Side-chain swaps in an antibody against a cupin domain

The target is a cupin type-2 domain-containing protein from unclassified Candidatus Bathyarchaeota: MDTEEMTMFEGVWGEMHVEYDIFKKRFDVTPLLKGLPNDRDPCPHWGIVLKGQVTMMVGGKKEIVKAGDAYYAPPGHSGIFEAGTELWEFSPNDKLKKSMEVMMRNMEAMSKKK

The starting antibody Fv, with its heavy (HC) and light (LC) chains each numbered sequentially: VH: QVQLVQSGAEVKKPGASVKVSCKASGYNFKYHPLHWVRQAPGQGLEWMGETYIIFNFDTYNEKFKGKATMTRDTSTSTAYMELSSLRSEDTAVYYCTILGLYYKALVYWGQGTLVTVSS VL: DIVMTQTPLSLSVTPGQPASISCRSSQSLYDEYWGTYLEWYLQKPGQSPKLLIYKVSNRFSGVPDRFSGSGSGTDFTLKISRVEAEDVGVYYCFQSQYSIPTFGQGTKLEIK

The two are predicted to dock like this:
Amino acid sequence: MDTEEMTMFEGVWGEMHVEYDIFKKRFDVTPLLKGLPNDRDPCPHWGIVLKGQVTMMVGGKKEIVKAGDAYYAPPGHSGIFEAGTELWEFSPNDKLKKSMEVMMRNMEAMSKKK
Amino acid sequence: QVQLVQSGAEVKKPGASVKVSCKASGYNFKYHPLHWVRQAPGQGLEWMGETYIIFNFDTYNEKFKGKATMTRDTSTSTAYMELSSLRSEDTAVYYCTILGLYYKALVYWGQGTLVTVSS
Amino acid sequence: DIVMTQTPLSLSVTPGQPASISCRSSQSLYDEYWGTYLEWYLQKPGQSPKLLIYKVSNRFSGVPDRFSGSGSGTDFTLKISRVEAEDVGVYYCFQSQYSIPTFGQGTKLEIK
């Protein structure tokens, strides 16, 4: 996937979805989570930030994940990715598909606005 | 109105390949995952694979890895499934179907494409 | 892979009588965040499959209220309160809970 906001490279390793993300612009994922439980992502993620910075939001708390840090995003998270951020992220494939389906619904709704 | 129109029936000899098409209309093709399902004569339904078109992300039933290859062309809103090294056991009706994102279920189905493999 | 086992595999019913089809999964289909993705499809003779029930118990648009779905965990049931001639076909349960979705074997419904 390659958009103005980000480029995503992805694959499947067994039961794990693997992606490498490049954020061209600051990207807040929160609007895409509308309709998920509590409007937050229930799919857990494990990852490593190679460049830039991520603000992880869980239970009303914020955590800054900087380049060189590994992270765990537990169920019920959201995130803000700063411009220039690059990261690896690993997720259970079955759970990620369900979150992606809601995110795709929200992307489609947003694309109809002119 | 949502439509999935598949290519016509094919008769092939063992060892050949076939490419079944599924042309979508009435919805935004890239936002709805597309699945392939087969049904051998007199048999039940068997899930083959899916593609998340916007992510270019595919999952295959292990049984069909190396047999089936799913591709798509977003400019024509068309999904394809190629079956290689055909054997008589590959004789079946092949369906394309899409996931309704609200229902999270296979809501719309193509008419099916009969592929017959005979010597 | 998750095995979906339907019983019976064939069912002959007098019009107006109830029918019941069981579907059992080899593993639980429960998730605390997503619930359960268990569906029922009907394939009428010569037609493509059609969605009847999604998420265990929700009737799809246009499906008559004589169809109902129930169950949890590994055990699920489709009921038809009064079978009509138009209900003839093969019924499939389907799980989309896990990475590889799977169908049951199908249950053929005929009118006696």

All structures and binding changes here come from computed predictions for each variant, not from measurements.

Trial 1. What does tryptophan in place of LC Gln97, in CDR-L3, do?

Result: Predicted affinity is essentially unchanged, and the starting design remains the parent sequence. Glutamine makes a backbone hydrogen bond to the target's Lys98, whereas tryptophan rests against Lys95 and Lys98, apparently an even trade.

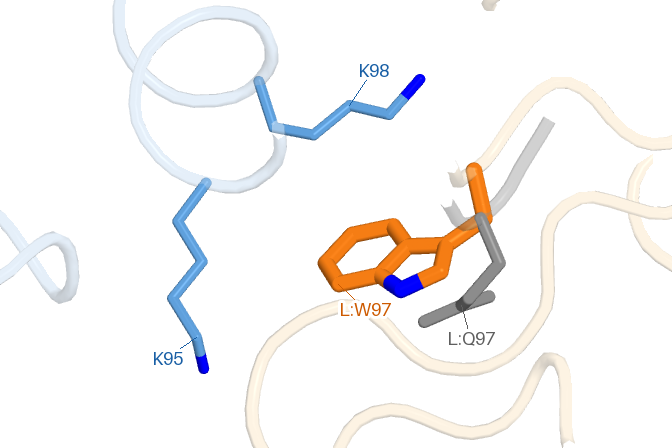
Tryptophan in place of LC Gln97 by target Lys95 and Lys98, with the old side chain gray, the new one orange and target residues blue. These views use one predicted model apiece and draw its polar contacts as dashes; the description keeps to bonds found in a majority of the models.

Trial 2. How does phenylalanine in place of LC Tyr33, in CDR-L1, fare?

Result: Binding is predicted to hold steady, so the parent sequence stays. Either ring lies against the target's loop residues Pro42 and Pro75, suggesting that the hydroxyl adds little.

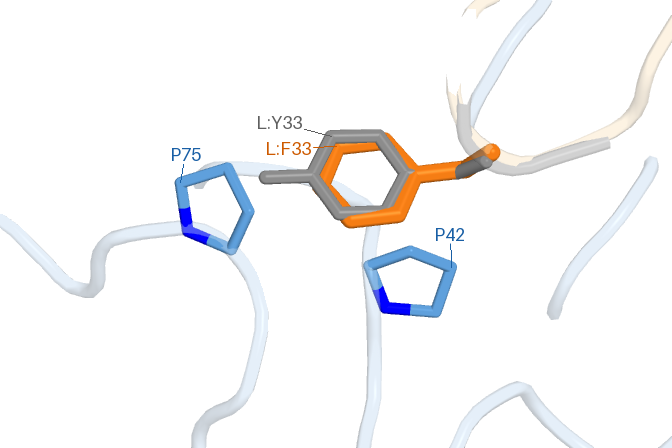
Phenylalanine in place of LC Tyr33, with target Pro42 and Pro75.

Trial 3. What about methionine in place of HC Leu99, with glutamate in place of LC Tyr33?

Result: The pair is expected to reduce affinity and is dropped. Leucine in CDR-H3 meets the target's Glu101, and tyrosine covers Pro42 and Pro75. The variant cannot be placed reliably. A charge may suit those prolines poorly, but either swap could be responsible.

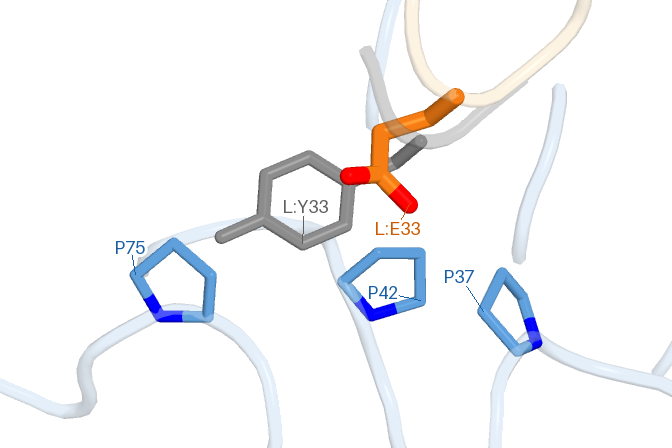
Glutamate in place of LC Tyr33, with target Pro37, Pro42 and Pro75.

Trial 4. What happens with isoleucine in place of LC Trp34, in CDR-L1?

Result: No real change in affinity is expected, and the swap is set aside. Tryptophan touches the target's Leu36, Pro42, Lys98 and Ser99. Isoleucine keeps only Pro42 and Lys98, so the large ring seems dispensable.

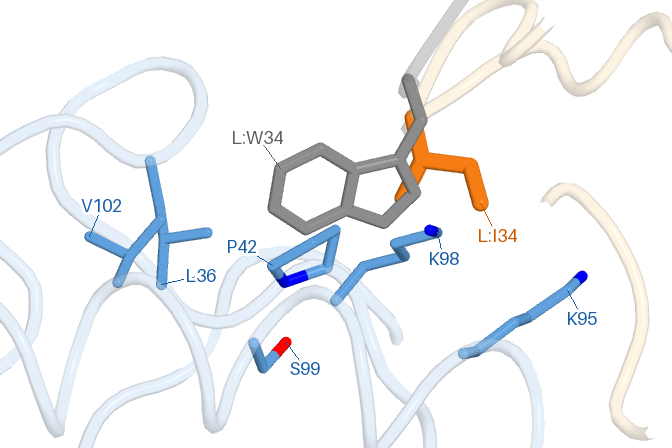
Isoleucine in place of LC Trp34, with target residues including Leu36, Pro42, Lys98 and Ser99.

Trial 5. How does arginine in place of HC His32, in CDR-H1, affect binding?

Result: It is predicted to diminish binding sharply and is discarded. Histidine hydrogen-bonds to Glu108 on a target helix. Arginine could in principle pair with that acid, but the variant's pose is uncertain; perhaps the longer side chain does not fit.

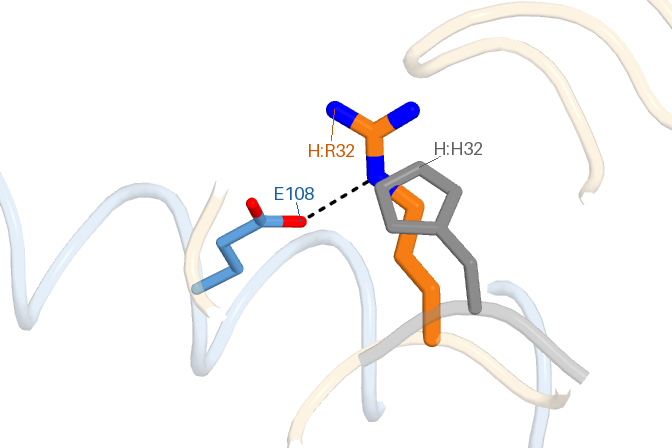
Arginine in place of HC His32, with target Glu108.

Trial 6. What follows from tryptophan in place of HC Phe57 and asparagine in place of LC Asp31?

Result: These swaps are expected to reduce affinity greatly, and neither is kept. Phenylalanine in CDR-H2 sits between the target's strand residues Glu10, Val12 and His17 and its helical Lys97 and Met100. Aspartate forms a salt bridge with Lys95. With no dependable pose, crowding and the lost charge are both plausible causes.

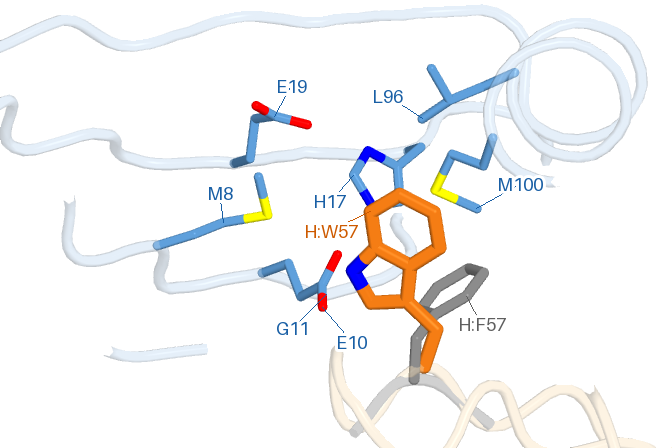
Tryptophan in place of HC Phe57, laid onto the earlier design's pose, with target residues including Glu10, His17 and Met100.

Trial 7. What comes of histidine in place of HC Tyr31, plus tryptophan in place of HC Phe55?

Result: The combination is predicted to diminish binding severely, so the parent sequence stands. Tyrosine lies against the target's Met107 and Glu108, while phenylalanine nestles among Met1, Met100, Met104 and Met107. Either swap might disturb this largely nonpolar packing, but the new contacts cannot be trusted.

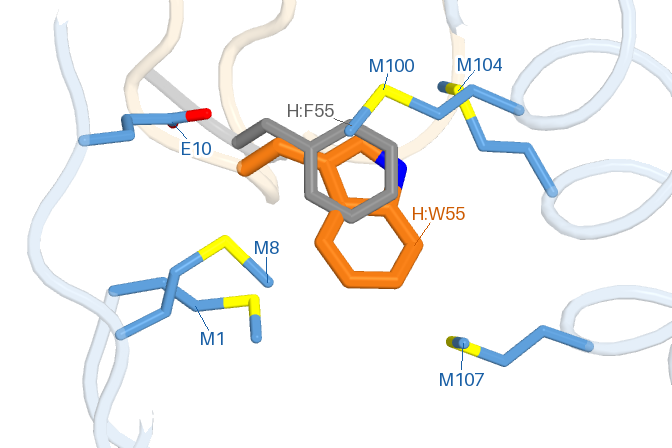
Tryptophan in place of HC Phe55, with target residues including Met1, Met100, Met104 and Met107.

Trial 8. How do glutamate in place of HC Tyr31 and histidine in place of LC Tyr98 fare?

Result: A large drop in affinity is expected, and both are rejected. LC Tyr98 only grazes the target's Asp94, whereas the HC swap would trade a ring for an acid beside Glu108. Repulsion is plausible, though the pose is unresolved and neither swap is isolated.

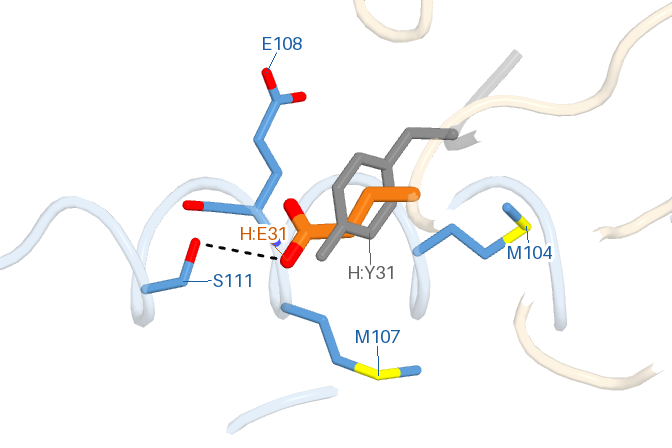
Glutamate in place of HC Tyr31, with target Met104, Met107, Glu108 and Ser111.

Trial 9. What about threonine in place of HC Pro33, alongside phenylalanine in place of LC Tyr33?

Result: This pair is predicted to diminish binding and goes no further. No reliable pose emerges. Since the phenylalanine swap alone is neutral, threonine is the likelier cause: proline touches the target's Met104 and may also hold CDR-H1 in shape.

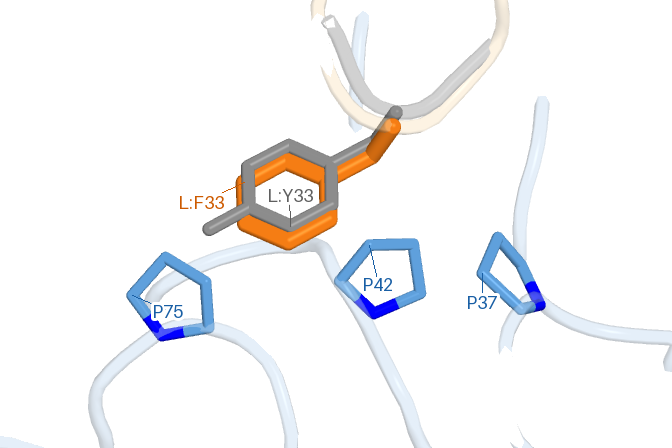
Phenylalanine in place of LC Tyr33, with target Pro37, Pro42 and Pro75.

Trial 10. What does phenylalanine in place of LC Trp34 do?

Result: The swap is expected to enhance affinity greatly, and this variant becomes the parent sequence. Phenylalanine keeps the target's Pro42 and Lys98, gives up Leu36 and reaches Lys95. A compact, flat ring may fit along the lysines' carbon chains better than tryptophan or isoleucine. Other contacts come and go, leaving the size of the gain partly unexplained.

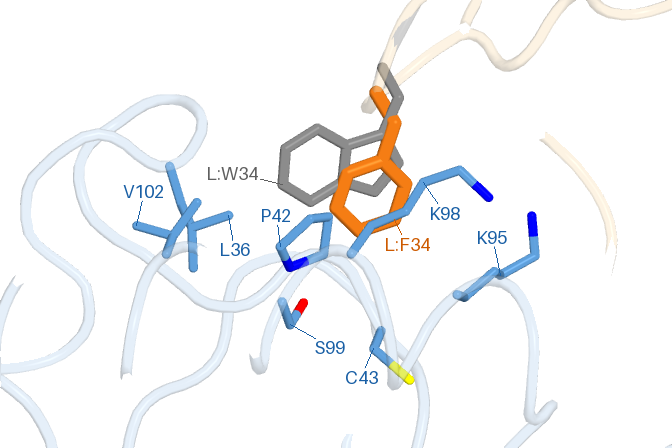
Phenylalanine in place of LC Trp34, with target residues including Pro42, Lys95 and Lys98.

Trial 11. What is the effect of histidine in place of HC Phe55, in CDR-H2?

Result: Predicted binding stays about level, and the parent sequence is retained. Histidine keeps the target's Met1, Met8 and Met100, loses Met104 and hydrogen-bonds to Glu10. The polar gain may offset the lost packing.

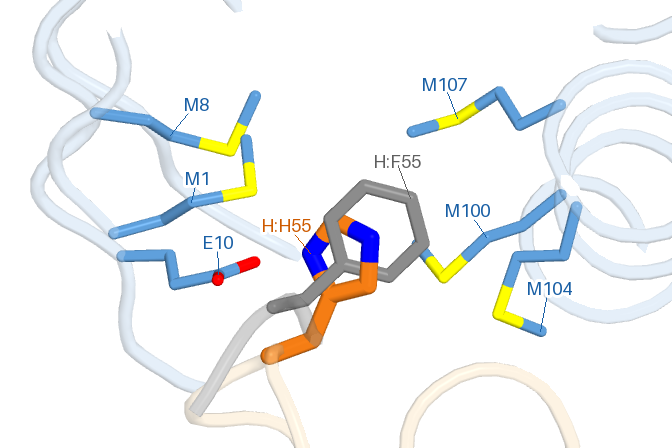
Histidine in place of HC Phe55, with target residues including Met8, Glu10, Met100 and Met104.

Trial 12. What happens with leucine in place of HC Phe57 and histidine in place of LC Tyr33?

Result: Together they are predicted to boost binding, and both enter the parent sequence. Leucine keeps the target's Glu10 and Gly11 but releases Val12 and His17; histidine keeps Pro42 but releases Pro75. Meanwhile, HC Phe55 gains contact with Glu10, and HC Lys104 hydrogen-bonds to the target's Lys98 backbone. Smaller side chains may let neighbors settle, though neither swap can be credited alone.

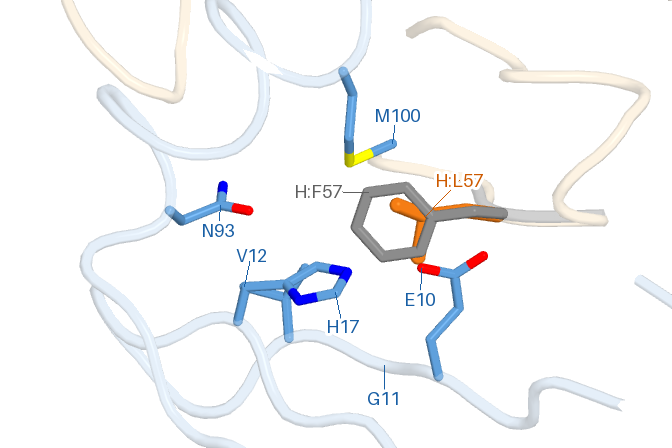
Leucine in place of HC Phe57, with target residues including Glu10, Gly11, Val12 and His17.

Trial 13. How about tyrosine in place of LC Phe34, with glycine in place of LC Tyr98?

Result: Affinity is expected to stay much the same, and neither swap is adopted. The new tyrosine retains most of the ring contacts and adds hydrogen bonds to the target's Ser99 and the backbones of Cys43 and Lys95. Glycine, like the residue it replaces, only brushes Asp94. The bonds may merely repay the cost of shedding water, or glycine may cancel a gain.

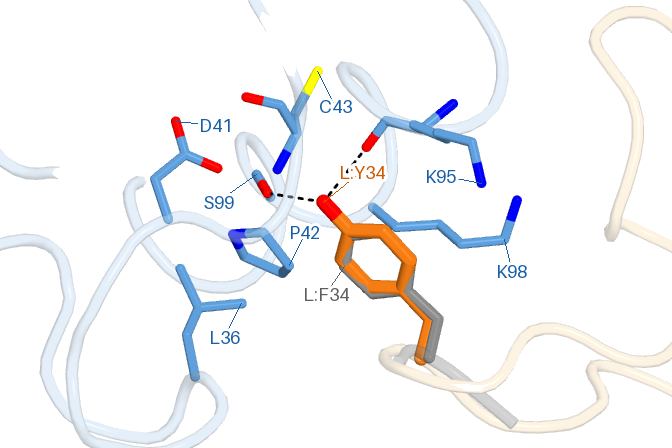
Tyrosine in place of LC Phe34, with target residues including Cys43, Lys95 and Ser99.

Trial 14. What do arginine in place of HC Tyr52 and glutamine in place of HC Leu57 do?

Result: They are predicted to diminish binding drastically and are not kept. Tyrosine spans the target's Lys97, Met100 and Met104 and hydrogen-bonds to Glu101, while leucine covers Glu10 and Gly11. Flexible polar side chains may replace this packing poorly, but the pose is too uncertain to say.

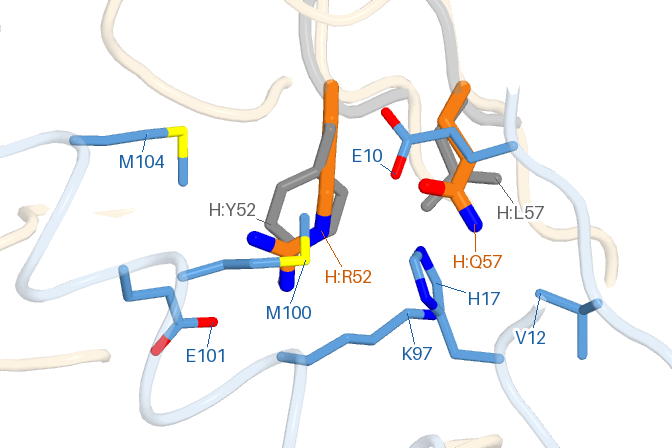
Arginine in place of HC Tyr52 and glutamine in place of HC Leu57, laid onto the earlier design's pose, with target residues including Glu10, Lys97 and Glu101.

Trial 15. How do tryptophan in place of LC Tyr37 and aspartate in place of LC Ser99 fare?

Result: The pair is expected to reduce affinity, leaving the parent sequence in place. Tryptophan still touches the target's Lys98, and aspartate keeps serine's hydrogen bond to Asn93 while adding a salt bridge to Lys97. These contacts do not explain the loss.

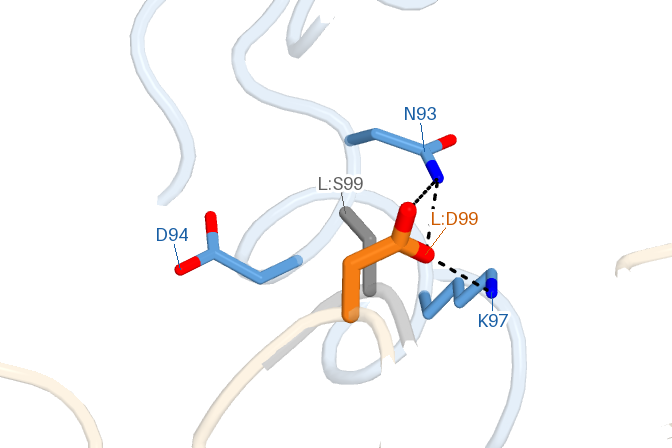
Aspartate in place of LC Ser99, with target Asn93, Asp94 and Lys97.

Trial 16. What does leucine in place of HC Tyr31 do?

Result: A steep fall in binding is predicted, so the swap is dropped. Tyrosine lies along the target's helix across Met107, Glu108 and Ser111, but leucine reaches only Glu108. This surface appears to need a broad ring.

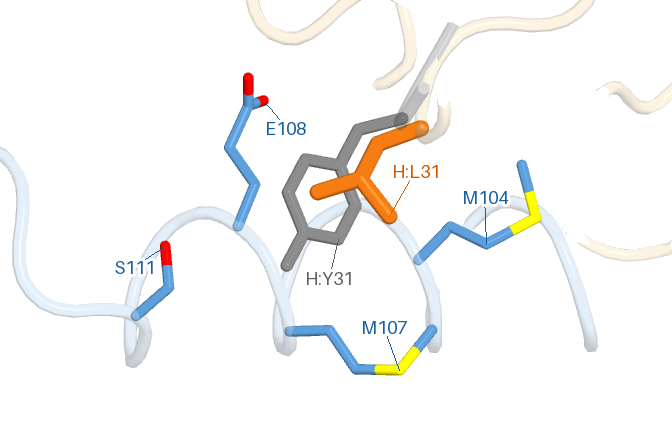
Leucine in place of HC Tyr31, with target Met104, Met107, Glu108 and Ser111.

Trial 17. What about phenylalanine in place of HC Tyr31, with arginine in place of HC Lys104?

Result: These swaps are expected to enhance affinity, and both join the parent sequence. Phenylalanine keeps the target's Met107 and Glu108 but loses Ser111. In CDR-H3, arginine trades lysine's hydrogen bond to the target's Lys98 backbone for packing and a salt bridge with Glu101. That bridge may outweigh the like charge of nearby Lys98, though the swaps are not tested separately.

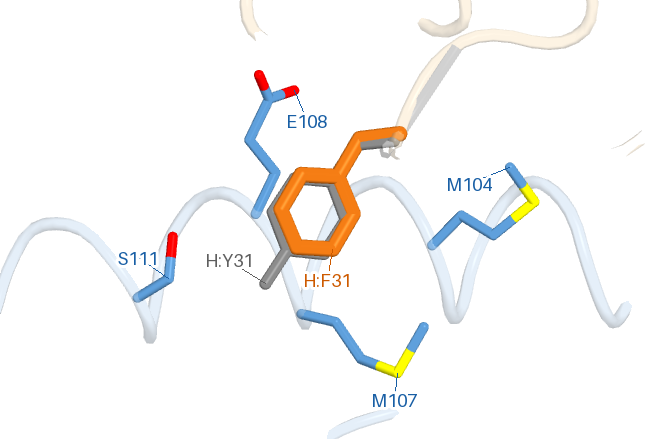
Phenylalanine in place of HC Tyr31, with target Met104, Met107, Glu108 and Ser111.

The best design carries HC Phe31, Leu57 and Arg104 with LC His33 and Phe34. It has a confidently modelled interface and is predicted to bind far more strongly than the start: VH: QVQLVQSGAEVKKPGASVKVSCKASGYNFKFHPLHWVRQAPGQGLEWMGETYIIFNLDTYNEKFKGKATMTRDTSTSTAYMELSSLRSEDTAVYYCTILGLYYRALVYWGQGTLVTVSS VL: DIVMTQTPLSLSVTPGQPASISCRSSQSLYDEHFGTYLEWYLQKPGQSPKLLIYKVSNRFSGVPDRFSGSGSGTDFTLKISRVEAEDVGVYYCFQSQYSIPTFGQGTKLEIK

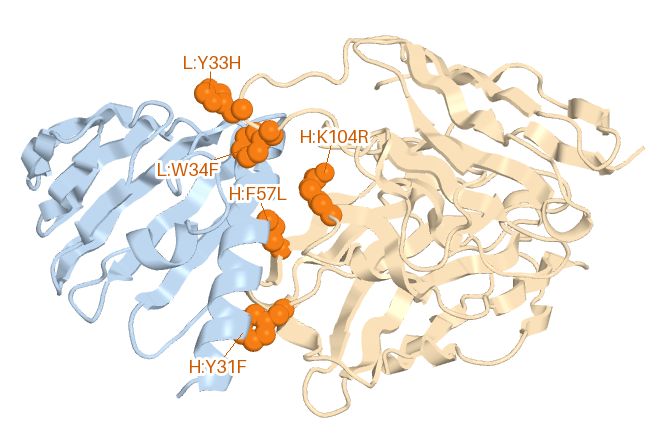
The final complex, with the target pale blue, the binder pale orange and side chains that differ from the start as orange spheres.

For this target, the predictions favor a binder that covers the helical stretch from Asn93 to Glu108 with well-sized rings and matched polar groups. Phenylalanine at LC 34 suits the target's Pro42, Lys95 and Lys98, and is the clearest single gain. Phenylalanine or tyrosine at HC 31 covers Met107 and Glu108. HC Pro33, Tyr52 and Phe55 meet the methionine-rich surface, with histidine tolerated at HC 55. The smaller HC Leu57 and LC His33 are favored as a pair.

Among polar contacts, the modelled interface retains HC His32 at the target's Glu108, HC Glu50 at Lys97 and LC Asp31 at Lys95, and adds HC Arg104 at Glu101. The predictions argue against leucine at HC 31, arginine at HC 32 and probably threonine at HC 33. Tryptophan at HC 55, HC 57 or LC 37 and arginine at HC 52 are suspect too, although each appears only in a pair. An added hydrogen bond or salt bridge does not by itself ensure better predicted binding.